# Antibody design against a DUF4754 domain-containing protein

The target is a DUF4754 domain-containing protein from Gammaproteobacteria.

Target sequence: MDKEYKTLINKALERFYFRLSASGAHAERAARDSLTRAIRSLYDVAFYADDLDALNELSDLIWAAECGEHIEPYKLGNIA

Starting heavy (HC) and light (LC) variable domains, each numbered sequentially: VH: EVQLQQSGTVLARPGASVKMSCEASGYTFTKYKMHWVKQRPGQGLEWIGAIYPPKGHSSYIQKFKGKAKLTAVTSTTSVYMELSSLTNEDSAVYYCTLKEFGKVESYWGQGTLVTVSA VL: EIVLTQSPVTLSVTPGDSVSLSCRASRDIRALLHWFQQTSHESPRLLIKYANQLLSGIPSRFSGSGSGTDFTLSINSVETEDFGMYFCQQHILFDQTFGGGTKLEIK

Computed backbone of the complex, before any changes:
Amino acid sequence: MDKEYKTLINKALERFYFRLSASGAHAERAARDSLTRAIRSLYDVAFYADDLDALNELSDLIWAAECGEHIEPYKLGNIA
Amino acid sequence: EVQLQQSGTVLARPGASVKMSCEASGYTFTKYKMHWVKQRPGQGLEWIGAIYPPKGHSSYIQKFKGKAKLTAVTSTTSVYMELSSLTNEDSAVYYCTLKEFGKVESYWGQGTLVTVSA
Amino acid sequence: EIVLTQSPVTLSVTPGDSVSLSCRASRDIRALLHWFQQTSHESPRLLIKYANQLLSGIPSRFSGSGSGTDFTLSINSVETEDFGMYFCQQHILFDQTFGGGTKLEIK
């Protein structure tokens, strides 16, 4: 999956974890819905771009987000 | 080397429940999703559902909600499927399959034959 | 729900024949279509991913084509070990379905 997708996913995860730390567990549902929508938007981009590897991986991420599973940020090296 | 070992053949009566197992080895158990597939004799494949072992979250197609229950035990790297209220329609081979997150390639167990008869 | 329709249901051929198996999706699935083979009493195995990408170790007589809704698995010069069941599978989001299968049998 291209680095651009991974960068955008990492930004969405950073926002998600910030919201959890700031508002605690009672905000988790709303934060998770927002995370899921962000990943679904990237899926739509991958669909129109015909990016098969991205579609396959993003589908797994959407499922993990909806199920409340932990999603590890991608390791993209140091910020350039 | 990834290996999936499924429990043995089950003969059951209508109305009973059965619990079958799928033991995974050769890979990090918590990095993978375990899927279950039904195959009736001489028929096609039918996806039942999947479980993600870290938290044990599962999803099922509508047909199997309330029929099938998936659980995971991380300490033994095993996934279990319980089928309840058995009928003749549940007589089938049940496969566990393992997919690494974000991959298409899958590993298949040898299957568990369930026969339901009076 | 995405429905996959495979045809023919049964295809009777002699070794050496070339054949094509069809899988039709009820909506556009791009090339997220995979082909499985199941020979006598064994678990299914993946032959082709993403409609046309042959897995390592699969003989080159197997090939796949198509995108969108119409997909084809072709076997150039069928060998005796090729007889069995062939299934297509799609995986859009977490929705997974198999086709009903095509039985390839010896005439």

All structures and binding outcomes here are model predictions, with no assay behind them.

## HC Tyr52→Leu + LC Leu32→Met

Q: HC Tyr52 in CDR-H2 rests on target Trp63 and Glu69, and LC Leu32 in CDR-L1 on target Leu52 and Leu55. What happens with leucine and methionine in their places?

A: The candidate ranks level with the start, which remains the running best. HC Leu52 only grazes target Glu69, while LC Met32 keeps both leucine contacts and adds target Asn56. Loss and gain may cancel.

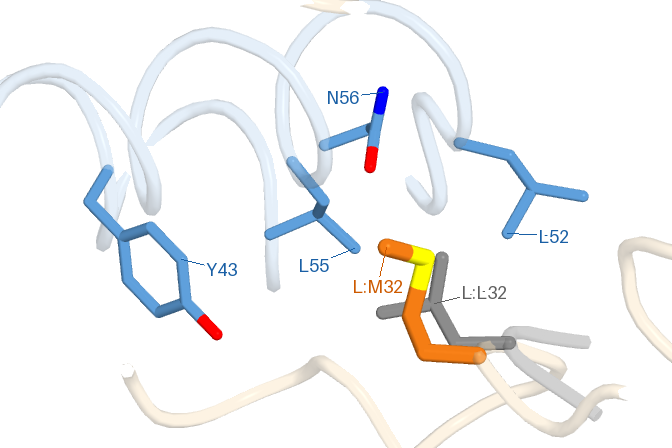
LC Leu32→Met beside target Leu52, Leu55 and Asn56, with the old side chain gray, the new one orange and the target blue. These views use one predicted model apiece and draw its polar contacts as dashes; the description keeps to bonds found in a majority of the models.

## HC Gly102→Pro + LC Phe94→Met

Q: The backbone of HC Gly102 in CDR-H3 hydrogen-bonds to target Asn56 and Asp60, and LC Phe94 in CDR-L3 lies against target Trp63. How do proline and methionine fare?

A: The calculation strongly disfavors them and cannot place the antibody reliably. Proline lacks a backbone NH and stiffens loops, making it the likelier culprit, though neither change is tested alone.

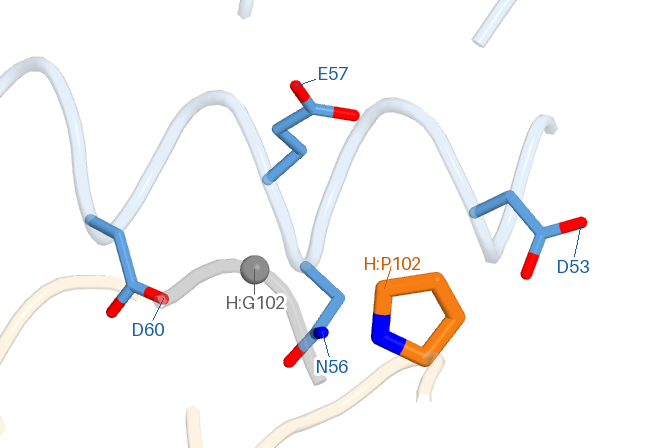
HC Gly102→Pro laid onto the earlier pose, near target Asn56 and Asp60.

## LC Leu93→His

Q: LC Leu93 in CDR-L3 leans on target Tyr43. What does a polar ring do here?

A: The ranking hardly moves, and leucine stays. Histidine only brushes target Tyr43, so this side-chain contact probably contributes little.

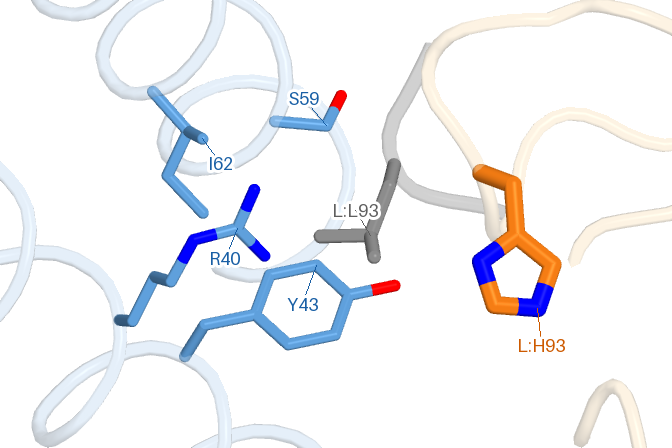
LC Leu93→His with target Arg40, Tyr43, Ser59 and Ile62.

## HC Val104→Leu + LC Asp28→Thr

Q: HC Val104 in CDR-H3 just reaches target Asn56, and LC Asp28 in CDR-L1 skims target Phe47. How do leucine and threonine compare?

A: This is a poorer predicted binder, with no dependable pose. Such faint original contacts do not explain the drop.

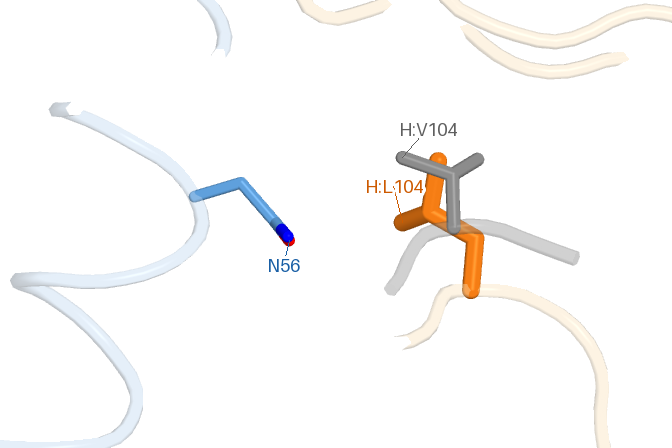
HC Val104→Leu near target Asn56.

## HC Ser59→Thr

Q: HC Ser59 in CDR-H2 hydrogen-bonds to target Trp63. What does an added methyl group do?

A: The calculation shows no real preference, so serine is kept. Threonine packs against the tryptophan instead, and neighboring contacts reshuffle. The hydrogen bond seems replaceable.

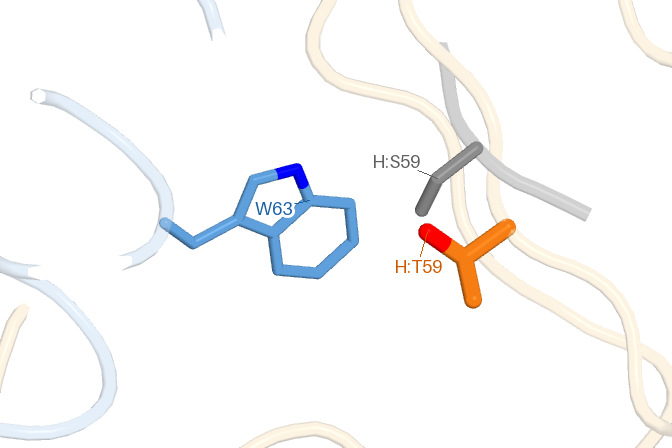
HC Ser59→Thr beside target Trp63.

## HC Glu100→Lys + LC His91→Ala

Q: HC Glu100 in CDR-H3 has no lasting target contact, and LC His91 in CDR-L3 lightly touches target Asn56, Ser59 and Asp60. What comes of reversing one charge and removing the ring?

A: The modelled interaction is about as strong as before, and neither change is adopted. HC Lys100 grazes target Asp60 without a salt bridge, and LC Ala91 grazes target Ser59. Weak contacts appear to be traded for weak contacts.

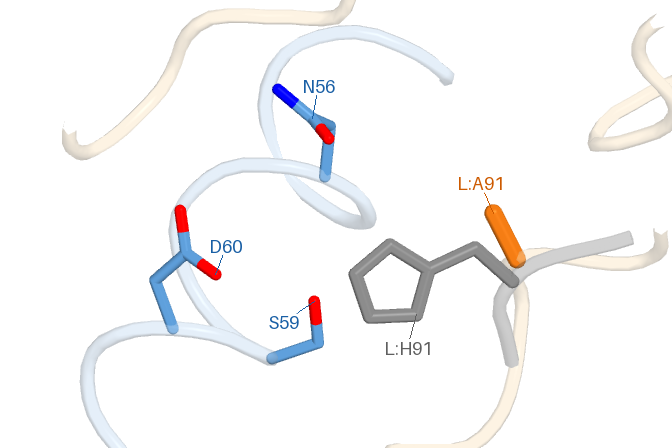
LC His91→Ala with target Asn56, Ser59 and Asp60.

## HC Ala50→Pro + HC Ser59→Phe

Q: In CDR-H2, HC Ala50 sits at the edge of target Trp63, to which HC Ser59 hydrogen-bonds. What if both become larger and nonpolar?

A: The candidate ties with the running best and is set aside. Both new residues press on the tryptophan, perhaps just making up for the lost hydrogen bond.

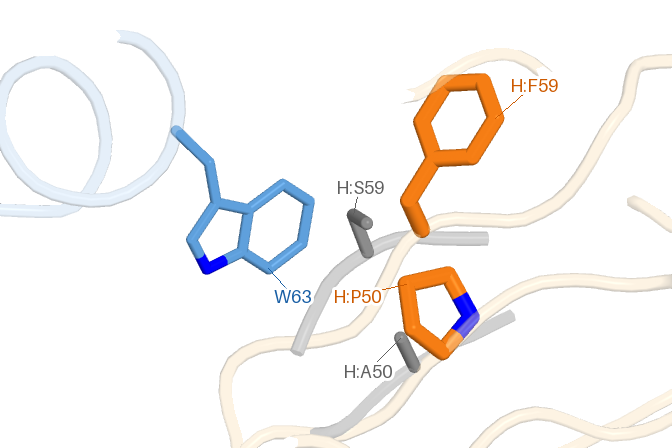
HC Ala50→Pro and HC Ser59→Phe around target Trp63.

## HC Phe101→Leu + LC Arg30→Tyr

Q: HC Phe101 in CDR-H3 covers target Asp60 and Leu61. LC Arg30 in CDR-L1 lies along target Phe47 and hydrogen-bonds to its backbone. How do leucine and tyrosine rank?

A: Far worse, and the pose becomes uncertain. Leucine offers less surface than phenylalanine, and tyrosine may not reproduce arginine's bond, so either could be responsible.

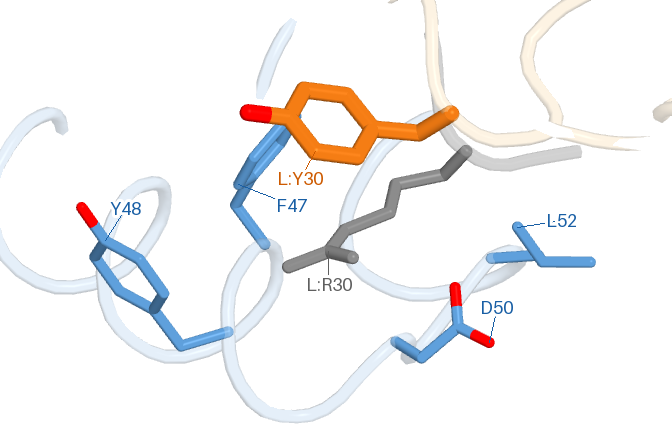
LC Arg30→Tyr laid onto the earlier pose, near target Phe47, Tyr48, Asp50 and Leu52.

## HC Lys31→Asn + LC His91→Asn

Q: HC Lys31 in CDR-H1 makes no steady target contact, while LC His91 brushes target Asn56, Ser59 and Asp60. What does asparagine do at both sites?

A: The candidate ranks better and becomes the running best, carrying both changes forward. HC Asn31 stays clear of the target, but LC Asn91 hydrogen-bonds to target Asn56. An amide can both donate and accept such bonds, which alanine cannot. That plausibly explains the gain, although the pairing leaves the credit open.

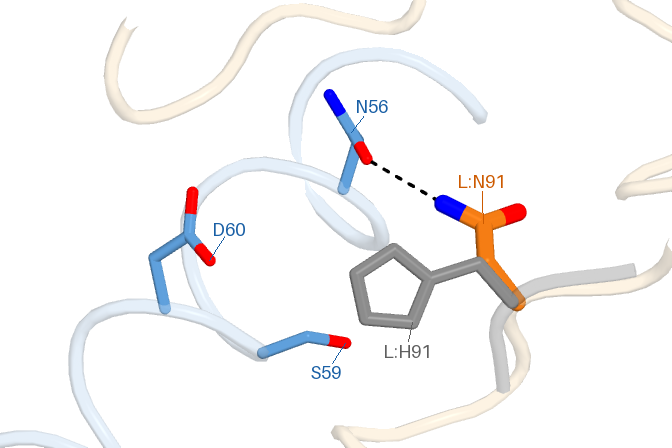
LC His91→Asn with target Asn56, Ser59 and Asp60.

## LC Arg30→Ile + LC Tyr50→Met

Q: LC Arg30 holds target Phe47, and LC Tyr50 in CDR-L2 packs against target Leu52 and hydrogen-bonds to target Asp53. What happens when both turn nonpolar?

A: The modelled interaction gets much weaker, and no trustworthy pose emerges. Neither new side chain can donate a hydrogen bond, so two anchors are probably lost at once.

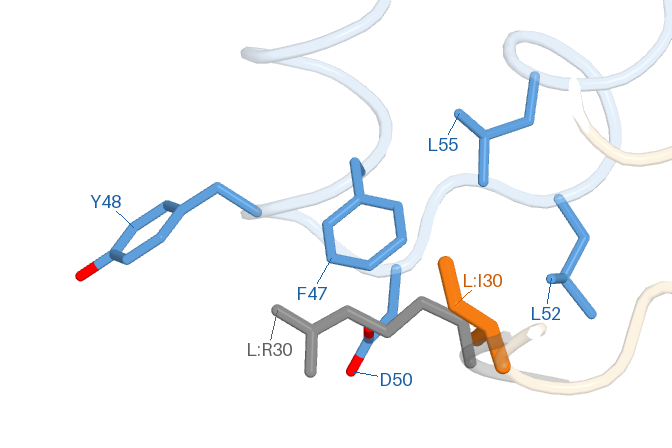
LC Arg30→Ile near target Phe47, Asp50 and Leu52.

## HC Lys55→Arg + LC Phe94→Leu

Q: HC Lys55 in CDR-H2 rests on target Glu69, and LC Phe94 on target Trp63. How do arginine and leucine compare?

A: They rank about the same, leaving the running best in place. HC Arg55 still meets target Glu69, and LC Leu94 touches target Ile62 and Trp63. Each seems to do its predecessor's job.

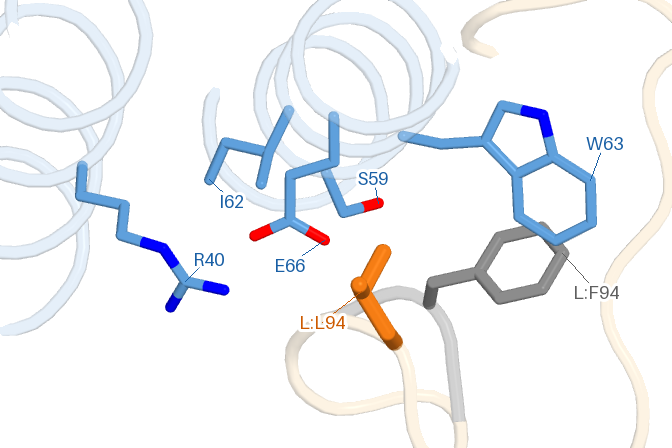
LC Phe94→Leu with target Ile62, Trp63 and Glu66.

## HC Val104→Phe + LC Ala31→Tyr

Q: HC Val104 grazes target Asn56, and LC Ala31 in CDR-L1 sits against target Leu52. What do aromatic rings do at these sites?

A: The pair is heavily disfavored by the calculation, which finds no reliable pose. Crowding at either site is plausible. Both candidates that enlarge HC Val104 rank worse, but each carries a second change.

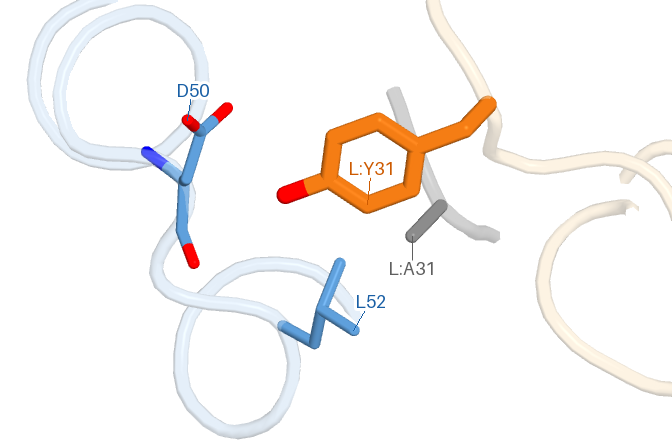
LC Ala31→Tyr near target Asp50 and Leu52.

## LC Phe94→Leu

Q: LC Phe94 packs against target Trp63. What does leucine do by itself?

A: Predicted binding is essentially unchanged, and phenylalanine stays. Leucine keeps the tryptophan contact, though the backbone of LC Leu93 loses a hydrogen bond to target Ser59. A ring appears unnecessary for this packing.

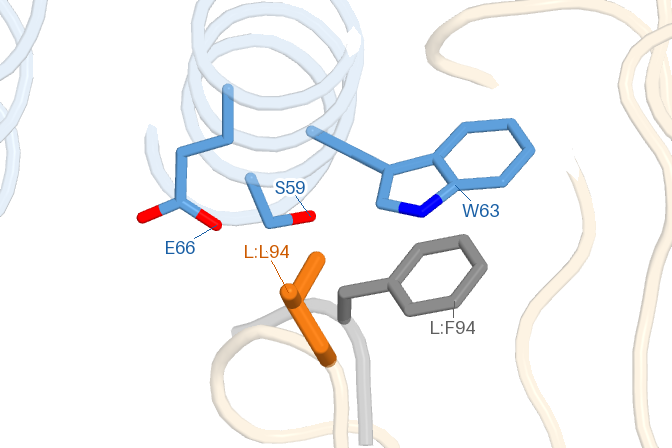
LC Phe94→Leu with target Ser59, Trp63 and Glu66.

## LC Arg30→Glu

Q: LC Arg30 touches target Phe47 and bonds to its backbone. What follows from reversing its charge?

A: The result is a much poorer predicted binder with no settled pose. Glutamate cannot donate arginine's hydrogen bond and may be repelled by nearby target Asp50. This single change shows that the position matters, and suggests that losing arginine also hurt the tyrosine and isoleucine candidates.

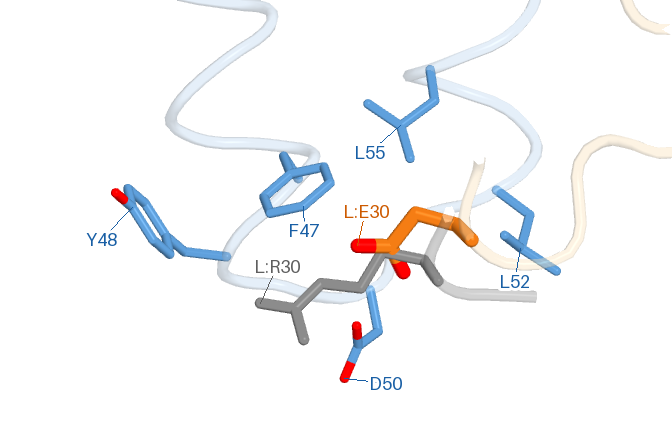
LC Arg30→Glu near target Phe47, Tyr48 and Asp50.

## HC Tyr52→Lys + LC Phe94→Tyr

Q: HC Tyr52 lies on target Trp63 and Glu69, and LC Phe94 on the same tryptophan. What do a positive charge and an added hydroxyl bring?

A: The modelled interaction gets stronger, and both changes enter the running best. HC Lys52 keeps both contacts and forms a salt bridge with target Glu69. LC Tyr94 packs against target Ile62, Trp63 and Glu66 and hydrogen-bonds to that glutamate. Each adds a polar partner for an acid, which leucine could not do at either site, but their shares cannot be separated.

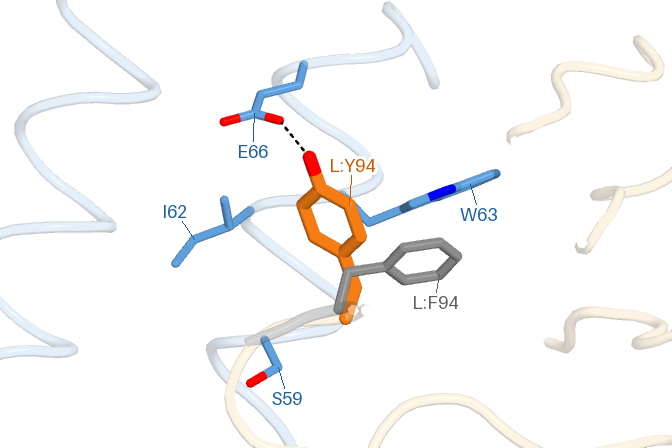
LC Phe94→Tyr with target Ile62, Trp63 and Glu66.

## HC Lys52→Arg

Q: HC Lys52 touches target Trp63 and pairs with target Glu69. How does the other basic side chain perform?

A: It ranks worse, so lysine stays. Arginine keeps the packing but gives up the salt bridge, bonding instead to the backbone of target His70. The reach and shape of the charged group probably matter.

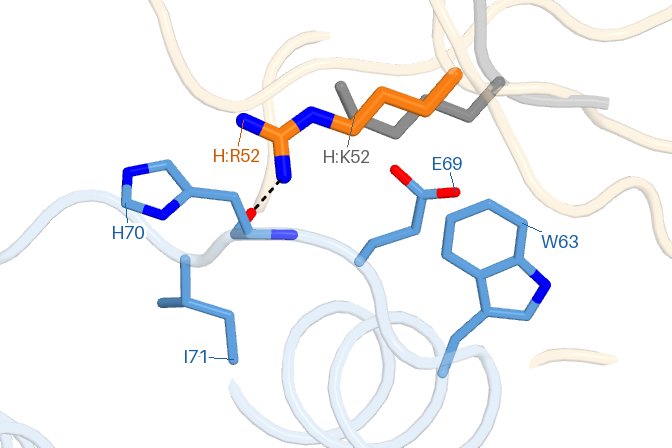
HC Lys52→Arg with target Trp63, Glu69 and His70.

## LC Gln96→Phe

Q: LC Gln96 in CDR-L3 has no steady contact with the target. What does phenylalanine do there?

A: The calculation favors it, making this the running best. The ring makes no steady target contact either, but LC Tyr50 gains a hydrogen bond to target Asn56 as HC Gly102 loses one. The contacts do not explain the gain; the ring may steady the loops from within.

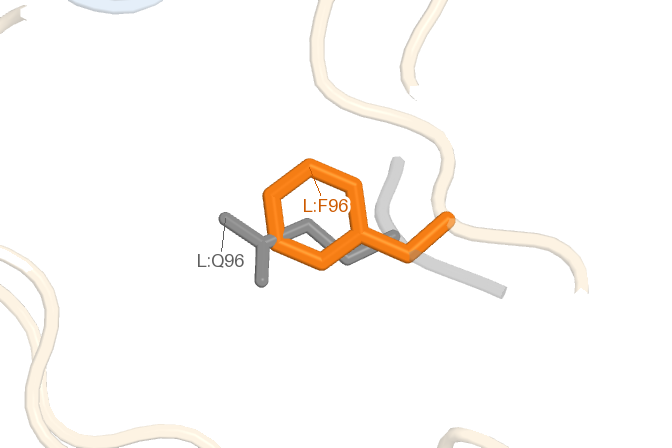
LC Gln96→Phe, with no target residue close enough to be drawn.

## The resulting design

The overall best carries HC Lys31→Asn + HC Tyr52→Lys + LC His91→Asn + LC Phe94→Tyr + LC Gln96→Phe. It ranks far better than the start, and its interface is confidently predicted.

Its sequences: VH: EVQLQQSGTVLARPGASVKMSCEASGYTFTNYKMHWVKQRPGQGLEWIGAIKPPKGHSSYIQKFKGKAKLTAVTSTTSVYMELSSLTNEDSAVYYCTLKEFGKVESYWGQGTLVTVSA VL: EIVLTQSPVTLSVTPGDSVSLSCRASRDIRALLHWFQQTSHESPRLLIKYANQLLSGIPSRFSGSGSGTDFTLSINSVETEDFGMYFCQQNILYDFTFGGGTKLEIK

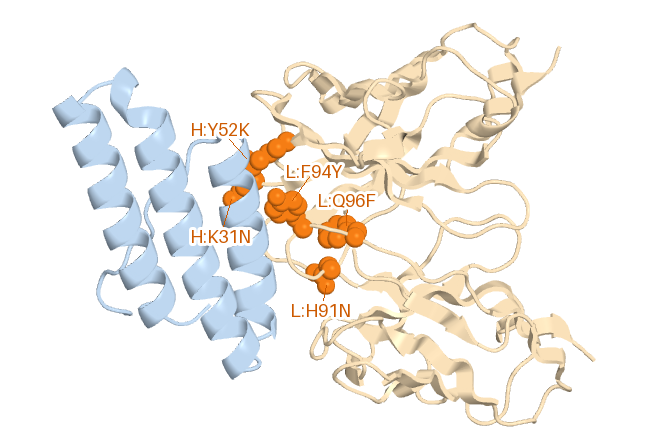
The whole complex, with the target pale blue, the antibody pale orange and the changed side chains as orange spheres.

## What this target wants

The predictions favor nonpolar packing on a largely helical site, edged with well-placed polar partners. Target Phe47 is held by LC Arg30, the position with the clearest evidence, alongside LC Ile92. Target Leu52 takes small or aliphatic side chains at LC 31 and 32, plus LC Tyr50, which bonds to target Asp53. That tyrosine and the amide of LC Asn91 both engage target Asn56.

Target Asp60 pairs with HC Lys33 and the backbone of HC Gly102, beside the ring of HC Phe101. Around target Trp63, several side chains are tolerated and extra packing alone brings no gain. The favored combination also reaches the nearby acids, with LC Tyr94 at target Glu66 and HC Lys52 at target Glu69, although that salt bridge does not persist in the final model. Behind the interface, phenylalanine is preferred to glutamine at LC 96.

The calculations argue against replacing LC Arg30 or putting arginine at HC 52. On weaker evidence from paired changes, they also disfavor proline at HC 102, added bulk at HC 104 or LC 31, and losing HC Phe101 or LC Tyr50.